Mutations in a minibinder against Mediator subunit 21

The target was Mediator of RNA polymerase II transcription subunit 21, with the sequence: MLMPTDDVATDAKAAAKGLARLIDRAYTAVSSDDDRAVIENLAGLLRHVSSVNVALATEIQHYAADAEQVRDERDELKAQVDELEAELEELRELRDGLAEGIAAACGGAR

The starting design was an 86-residue minibinder: MLKEIIKDLKEMFKELKKIISKKKLSKKQIKKALSLLSQLLIIVILIIIMLILRKNGNPIADDVEDYIKKYKKKLRKSFKEFKKEV

Structure prediction before any mutation:
């Protein structure tokens, strides 16, 4: 499972929405003013932590996209290197052939 | 039941602390670790809210408890995937 990070920001955002709805129900369900005030403070903290988690999930998703792009660039560069190595081998063979021909013309072999 | 949830959260926190202290984490892995810590904190906050609702005798506490269990299950899965990565 190498692709779950594509949905990580969407999952974090959906969780934040679900948490917000749950907190709203809890706030309206409590009759004590003291308890309601505590829940309101906790809701603020929860919203903050959820937003940090969404920001982190978004950054993680960006890393996954960047890694795919770098992999594609690496593969293209490898193909270019392979092609250049093949060309260099062809040039080496031409060089060796020319040297052999010059030697034959100068020395005359039997 | 609550004791079991708290025990599981403490265990995940201890394991996560160990992984972070090894100092071999990439930037992406550090952000994943911070996200896992944030989710642990979210569950702790939800437990406190659940306890306040139970103190008031409010049946919504059961809904919050169900959400805690569901969220913890997802968090454990994410934590297992993170451990495999590192």
């Amino acid at each position: 499972m190498l692709m779950p990070t594509d949905d990580v920001a969407t999952d974090a955002k959906a969780a934040a929405k679900g948490l917000a709805r749950l907190i709203d129900r809890a706030y309206t369900a409590v009759s004590s003013d003291d308890d309601r005030a505590v829940i309101e403070n906790l809701a603020g903290l929860l919203r903050h932590v959820s937003s940090v988690n969404v920001a982190l999930a978004t950054e993680i998703q960006h890393y996954a996209a960047d890694a795919e792009q770098v992999r594609d660039e690496r593969d293209e560069l490898k193909a270019q290197v392979d092609e250049l190595e093949a060309e260099l081998e062809e040039l080496r063979e031409l060089r060796d052939g020319l040297a052999e021909g010059i030697a034959a013309a100068c020395g005359g072999a039997r | 039941m609550l004791k079991e949830i708290i025990k599981d959260l403490k265990e995940m926190f201890k394991e996560l602390k160990k992984i972070i202290s090894k100092k071999k984490l990439s930037k992406k892995q550090i952000k994943k670790a911070l996200s896992l810590l944030s989710q642990l904190l979210i569950i702790v906050i939800l437990i406190i809210i659940m306890l306040i609702l139970r103190k008031n005798g409010n049946p919504i506490a059961d809904d919050v408890e169900d959400y805690i269990k569901k969220y913890k299950k997802k968090l454990r899965k994410s934590f297992k995937e993170f451990k495999k990565e590192v």

The site was a long, mostly helical surface. The binder's second helix lay along target Leu42, Leu46, Val49 and Leu56, passing the polar Asn53, with Asp35 at one end and Glu59 and Tyr63 at the other. The binder's third helix met target Ala15, Leu19, Leu22 and Arg25. All structures and binding effects described here were computed, and would need testing in the laboratory. Each round mutated the best binder so far, called the parent, and was compared with it.

Round 1. L53Y and Y67F were made together. Binder Leu53 had rested on target Ala26, while binder Tyr67 had covered target Leu19 and Leu22 and hydrogen-bonded to the backbone of Ala15. The pair was predicted to diminish binding and was dropped. The binder adopted a different pose, in which neither new residue held a steady contact. Crowding at position 53 or loss of the hydroxyl at 67 could have been responsible.

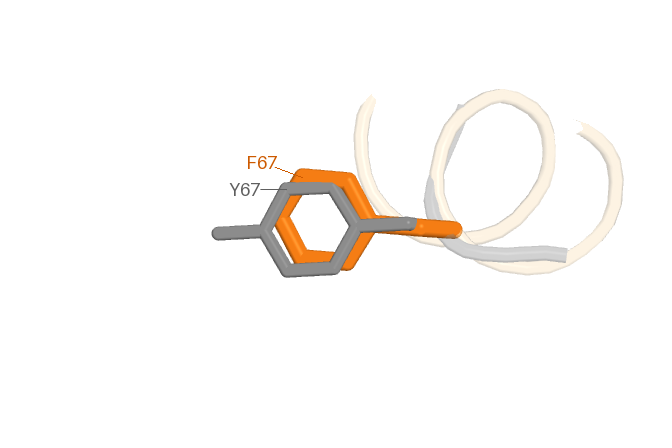
Y67F with the old binder laid onto the new pose, old side chain gray and new one orange; target residues, blue in the close-ups, are too distant to be drawn here. Each close-up shows one of several predicted models, with close polar atoms joined by dashes; a bond that most other predictions lack is treated as absent in the text.

Round 2. K28E reversed the charge of a second-helix residue that lay against target Tyr63. Predicted binding was essentially unchanged, and the parent stayed. Glu28 still touched Tyr63, although binder Lys31 no longer did. The contact at position 28 probably relied on the side chain's carbon stem more than its charge.

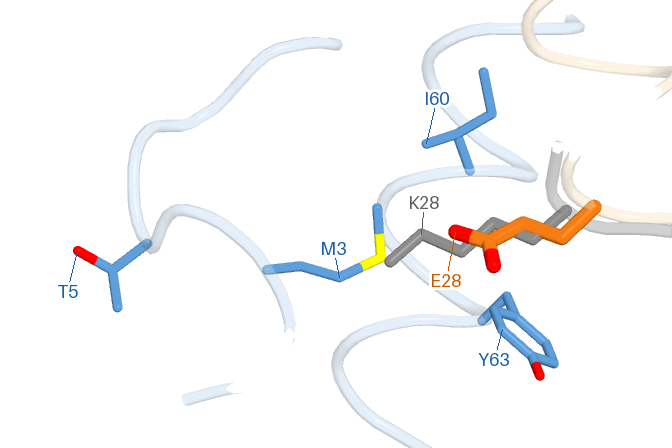
K28E with target Met3, Thr5, Ile60 and Tyr63.

Round 3. Y67L, made alone, replaced the tyrosine that touched target Ala15, Leu19 and Leu22. It was predicted to diminish binding and was not kept. The variant could not be placed reliably on the target. Leucine lacks both the ring and the hydroxyl, so the result suggested that a greasy side chain alone was insufficient here, without showing which feature mattered.

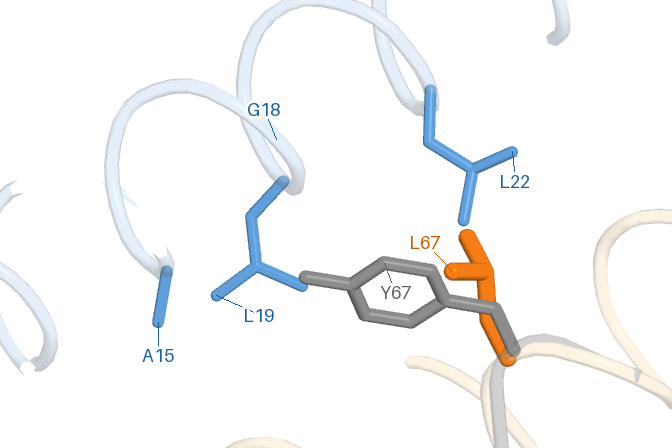
Y67L laid onto the parent's pose, with target Ala15, Gly18, Leu19 and Leu22.

Round 4. V64I added a carbon to a third-helix residue in contact with target Leu22. The prediction showed no real change in binding, so valine remained. Ile64 only grazed target Leu22 and Ala26, and its extra bulk apparently found no useful space to fill.

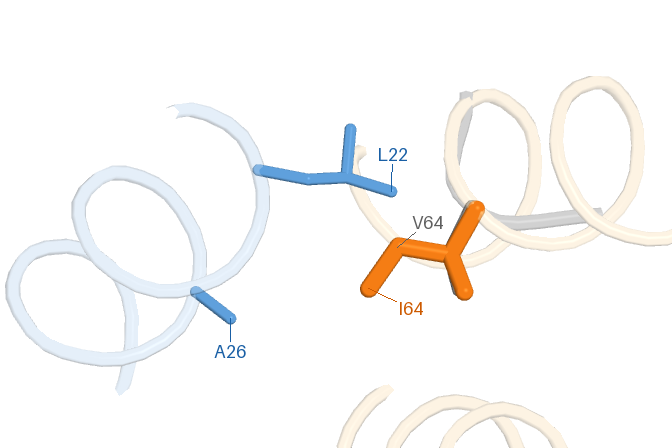
V64I with target Leu22 and Ala26.

Round 5. L34V shortened a second-helix side chain that leaned on target Leu56. This was predicted to diminish binding sharply, and it was discarded. No dependable pose emerged. Valine has less reach than leucine and, being branched next to the backbone, suits a helix less well; either could have undermined this part of the interface.

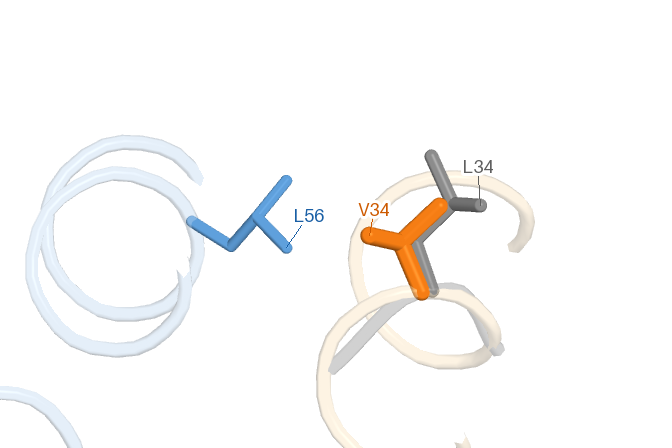
L34V laid onto the parent's pose, with target Leu56.

Round 6. S35F put an aromatic ring in place of a serine that hydrogen-bonded to target Asn53 and touched Leu56. The mutation was predicted to boost binding greatly, and the variant became the parent. Phe35 spread across target Val8, Asn53, Leu56, Ala57 and Ile60, probably filling a largely nonpolar hollow that serine had left open. Target Asn53 found another hydrogen-bond partner in binder Ser38 and gained a contact with binder Ile42, while binder Lys31 lost touch with target Ile60.

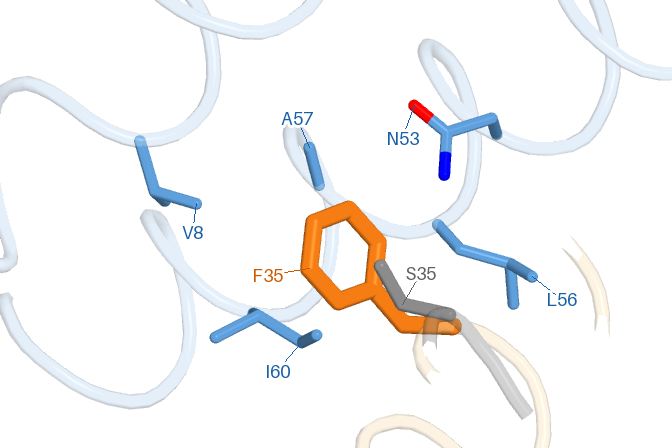
S35F with target Val8, Asn53, Leu56, Ala57 and Ile60.

Round 7. S38K and I45W enlarged two residues in the middle of the second helix. Binder Ser38 had hydrogen-bonded to target Asn53, and binder Ile45 had sat against target Leu42, Leu45 and Leu46. Together they were predicted to diminish binding, so both were set aside. In the altered pose, Lys38 just brushed target Asp11 and Trp45 lay on target Leu19 and Leu22. The closely fitted middle of the interface may have lacked room for one or both.

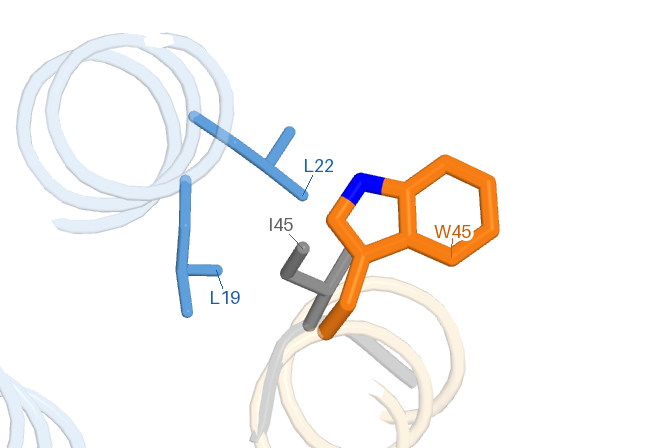
I45W with target Leu19 and Leu22, the old binder laid onto the new pose.

Round 8. I48L moved the branch point of a side chain touching target Leu42. Binding was predicted to hold level, and the parent was retained. Leu48 made the same contact, suggesting that either shape of aliphatic side chain served here.

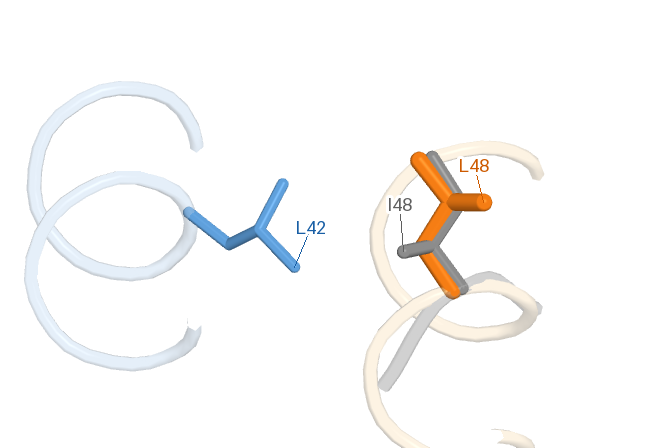
I48L with target Leu42.

Round 9. F35I and I52D altered opposite ends of the second helix. Binder Phe35 had occupied the hollow around target Leu56 and Ile60, and binder Ile52 had touched target Asp35, Val38 and Ile39. The combination was predicted to diminish binding severely and went no further. It gave no trustworthy pose. Isoleucine could have underfilled the hollow, while aspartate would have put a negative charge beside nonpolar residues and another aspartate. The two effects could not be separated.

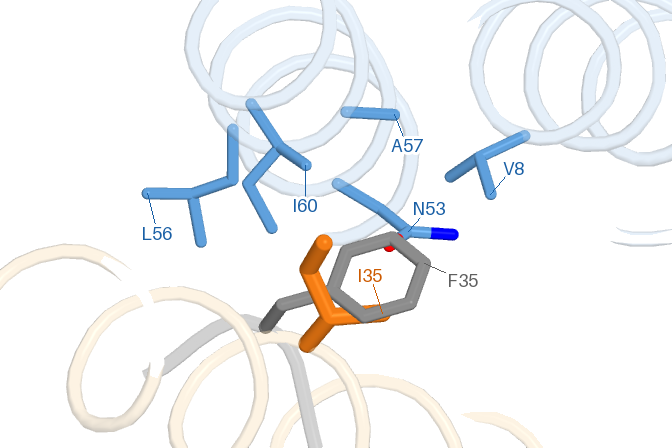
F35I with target Val8, Asn53, Leu56, Ala57 and Ile60.

Round 10. L46K introduced a charge where binder Leu46 met target Leu19. Predicted binding was greatly diminished, and the leucine stayed. The binder shifted to another pose, leaving Lys46 without a stable target contact. The likely cause was the cost of burying a charged group against a nonpolar surface with no acidic partner.

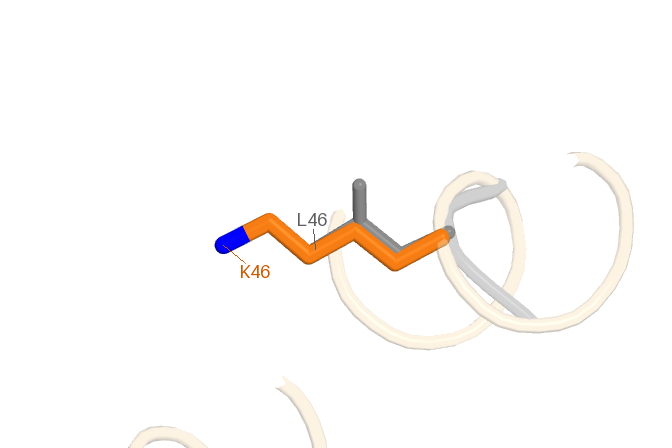
L46K with the old binder laid onto the new pose and no target residue near enough to draw.

Round 11. K31M and N56F replaced two polar residues with nonpolar ones. Binder Lys31 had formed a salt bridge with target Glu59, and binder Asn56 a hydrogen bond with target Asp35. The double mutation was predicted to diminish binding and was not adopted. Met31 lay against target Glu59 and Tyr63, and Phe56 against target Val30 and Asp35. The new packing apparently did not repay the lost polar interactions, though neither mutation could be singled out.

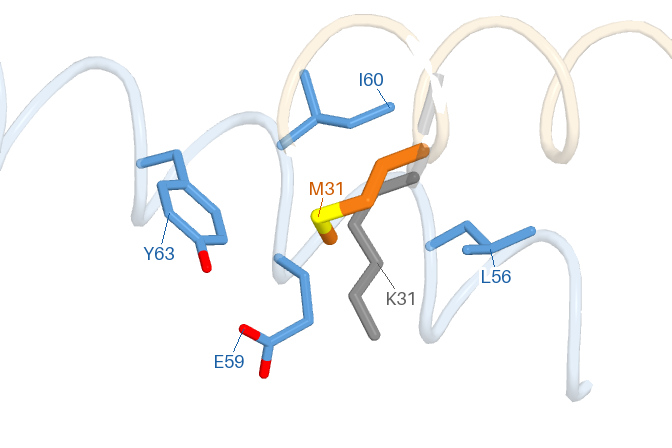
K31M with target Leu56, Glu59, Ile60 and Tyr63.

Round 12. I42L and L46V reshaped the nonpolar center. Binder Ile42 had contacted target Leu19, Leu46, Val49 and Asn53, and binder Leu46 had contacted target Leu19. The pair left predicted binding about where it was, and the parent stood. Leu42 kept those partners except target Leu46, while Val46 touched target Leu22 instead of Leu19. Set beside round 10, this suggested that staying nonpolar mattered more at position 46 than exact size.

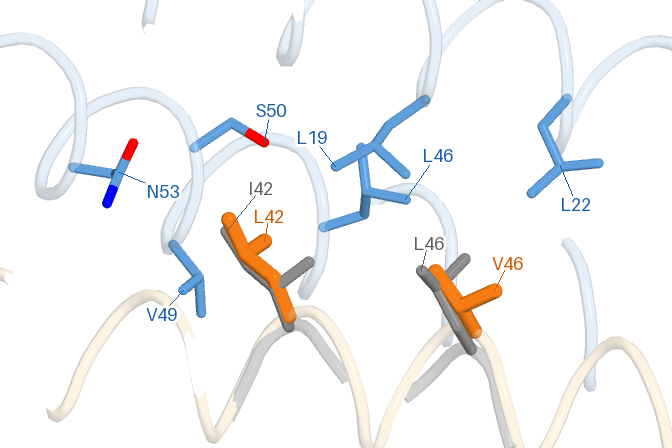
I42L and L46V with target Leu19, Leu22, Leu46, Val49, Ser50 and Asn53.

Round 13. K55R and I60F were combined. Binder Lys55 had formed a salt bridge with target Asp35, and binder Ile60, early in the third helix, had rested on target Arg25. They were predicted to boost binding, and both entered the new parent. Arg55 preserved the salt bridge, while Phe60 extended over target Leu22, Arg25 and Ala26. Binder Leu46 also reached target Leu22, but binder Asp63 lost its salt bridge to target Arg25. Broader packing by the ring was a plausible reason, although this round alone could not divide the credit.

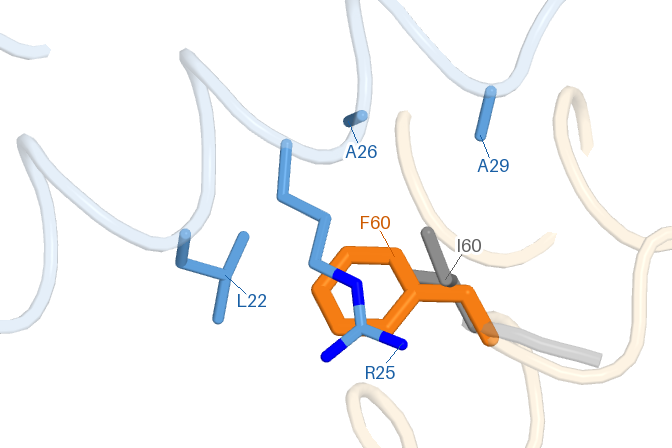
I60F with target Leu22, Arg25, Ala26 and Ala29.

Round 14. K28E was paired with N56E. Binder Lys28 had touched target Tyr63, and binder Asn56 had touched target Val30 and hydrogen-bonded to Asp35. No appreciable change in binding was predicted, and neither was kept. Glu28 stayed on Tyr63. Glu56 hydrogen-bonded to the side chain of target Ser31 and the backbone of Ser31 and Ser32, but brought its negative charge close to Asp35. Binder Asp63 regained its salt bridge, while binder Leu46 and Phe60 lost target Leu22 and binder Leu53 lost target Ala26. The gains and losses may have canceled.

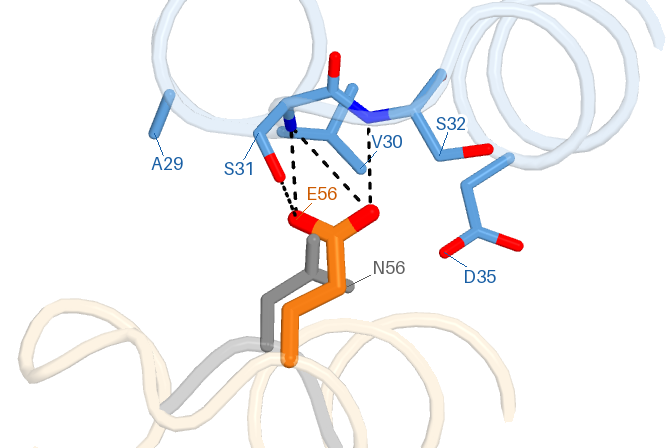
N56E with target Ala29, Val30, Ser31, Ser32 and Asp35.

Round 15. L41I and D63A changed a residue lying on target Val49 and one that only skimmed target Arg25. Predicted binding remained comparable, so the parent continued. Ile41 still met Val49, and Ala63 had no lasting target contact. The aspartate appeared dispensable in this parent, where its salt bridge had already gone.

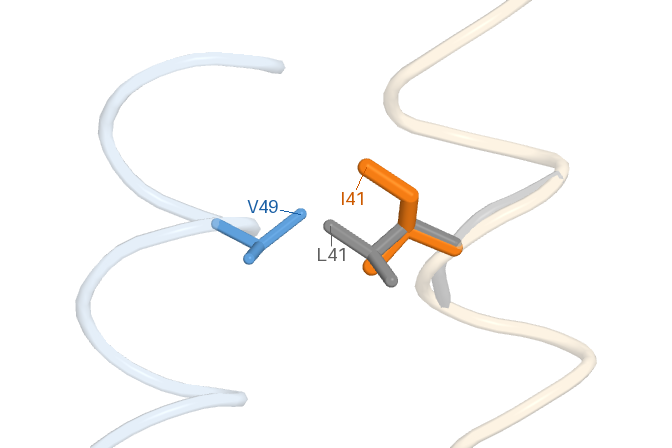
L41I with target Val49.

Round 16. K28E was tried alone on the current parent, whose Lys28 still lay against target Tyr63. It was predicted neither to boost nor to diminish binding, and lysine stayed. Glu28 kept the contact, again suggesting that the sign of the charge mattered little at this edge.

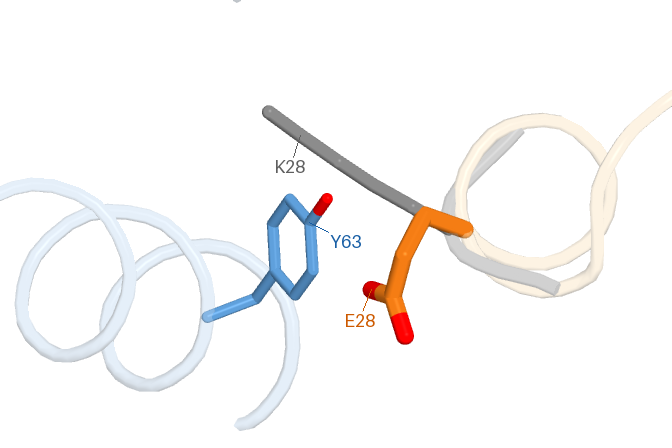
K28E with target Tyr63.

Round 17. S26T added a methyl group to a binder loop residue with no steady target contact. The predicted effect on binding was negligible, and the mutation was left out. Thr26 likewise stayed clear of the target. Binder Ile49 picked up a contact with target Ile39, with no evident benefit.

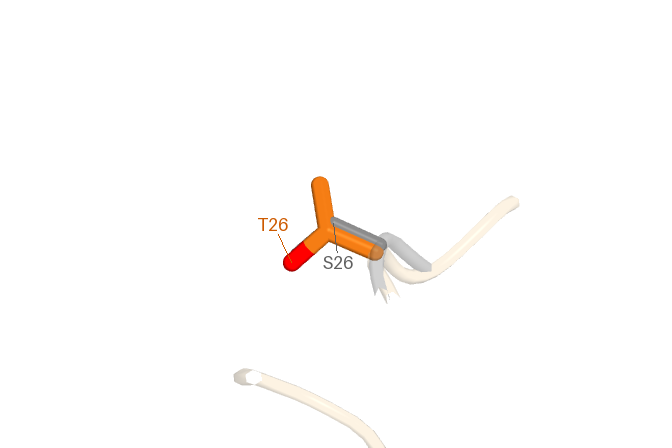
S26T, with no target residue close enough to be drawn.

Round 18. D62N removed a negative charge from a third-helix position that did not consistently touch the target. Binding was predicted to stay much the same, and the parent was unaltered. Asn62 found no partner either, as might be expected outside the interface.

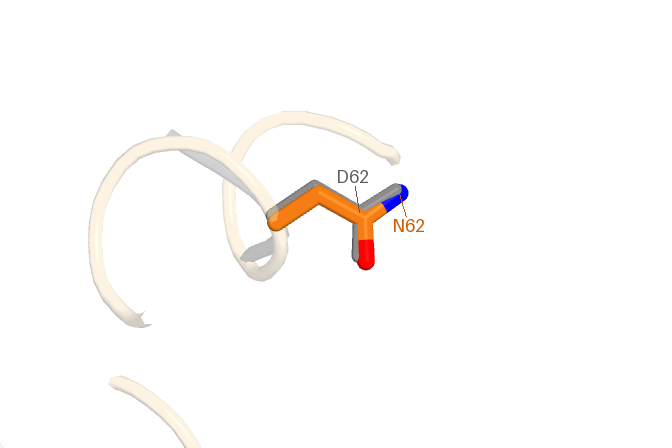
D62N, with no target residue within drawing distance.

Round 19. R55K restored the original lysine where binder Arg55 formed a salt bridge with target Asp35. Predicted binding was about equal, and arginine remained. Lys55 made the same bridge, so either positive residue appeared adequate. Because this variant differed from the parent used in round 13 only by I60F, it pointed to Phe60 as the source of that round's predicted gain.

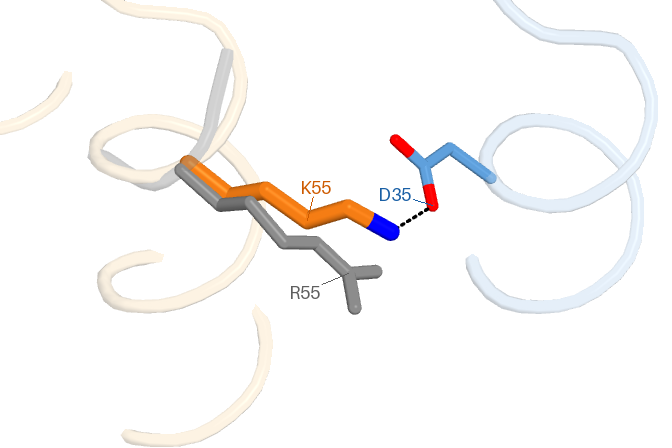
R55K with target Asp35.

The best design overall came from round 13 and carried S35F, K55R and I60F. It had a confidently modelled interface and was predicted to bind far better than the start. Its sequence was: MLKEIIKDLKEMFKELKKIISKKKLSKKQIKKALFLLSQLLIIVILIIIMLILRRNGNPFADDVEDYIKKYKKKLRKSFKEFKKEV

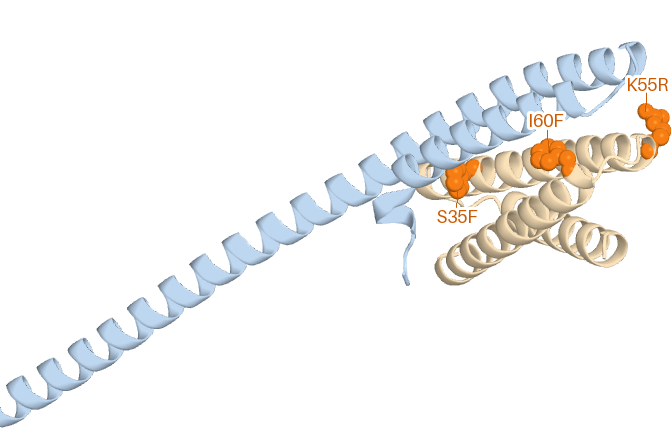
The whole final complex, with the target pale blue, the binder pale orange and the side chains that differ from the start as orange spheres.

For this target, the predictions favored a long nonpolar contact strip with an aromatic ring toward each end. The clearest preference was for binder Phe35 in the hollow formed by target Val8, Asn53, Leu56, Ala57 and Ile60, followed by binder Phe60 over target Leu22, Arg25 and Ala26. They also favored leucine over valine at binder position 34 and tyrosine over leucine at 67, although Tyr67 no longer showed its backbone hydrogen bond in the final model. Binder positions 41, 42, 45, 46, 48, 49, 52 and 64 carried the aliphatic packing, and conservative swaps at 41, 42, 46, 48 and 64 were tolerated without predicted gain.

Around that strip, the favored design matched the target's polar groups, with binder Lys31 on target Glu59, binder Ser38 on target Asn53, and binder Asn56 plus lysine or arginine at 55 on target Asp35. Binder Lys74 also formed an untested salt bridge with target Asp11. The substitutions tried at binder positions 26, 28, 62 and 63 made little difference. The predictions argued most firmly against a charge at 46 and a shorter, branched residue at 34. With less certainty, because these were tried only in pairs, they also disfavored bulky residues at 38, 45 and 53, isoleucine at 35, an acid at 52, and nonpolar replacements at 31 and 56.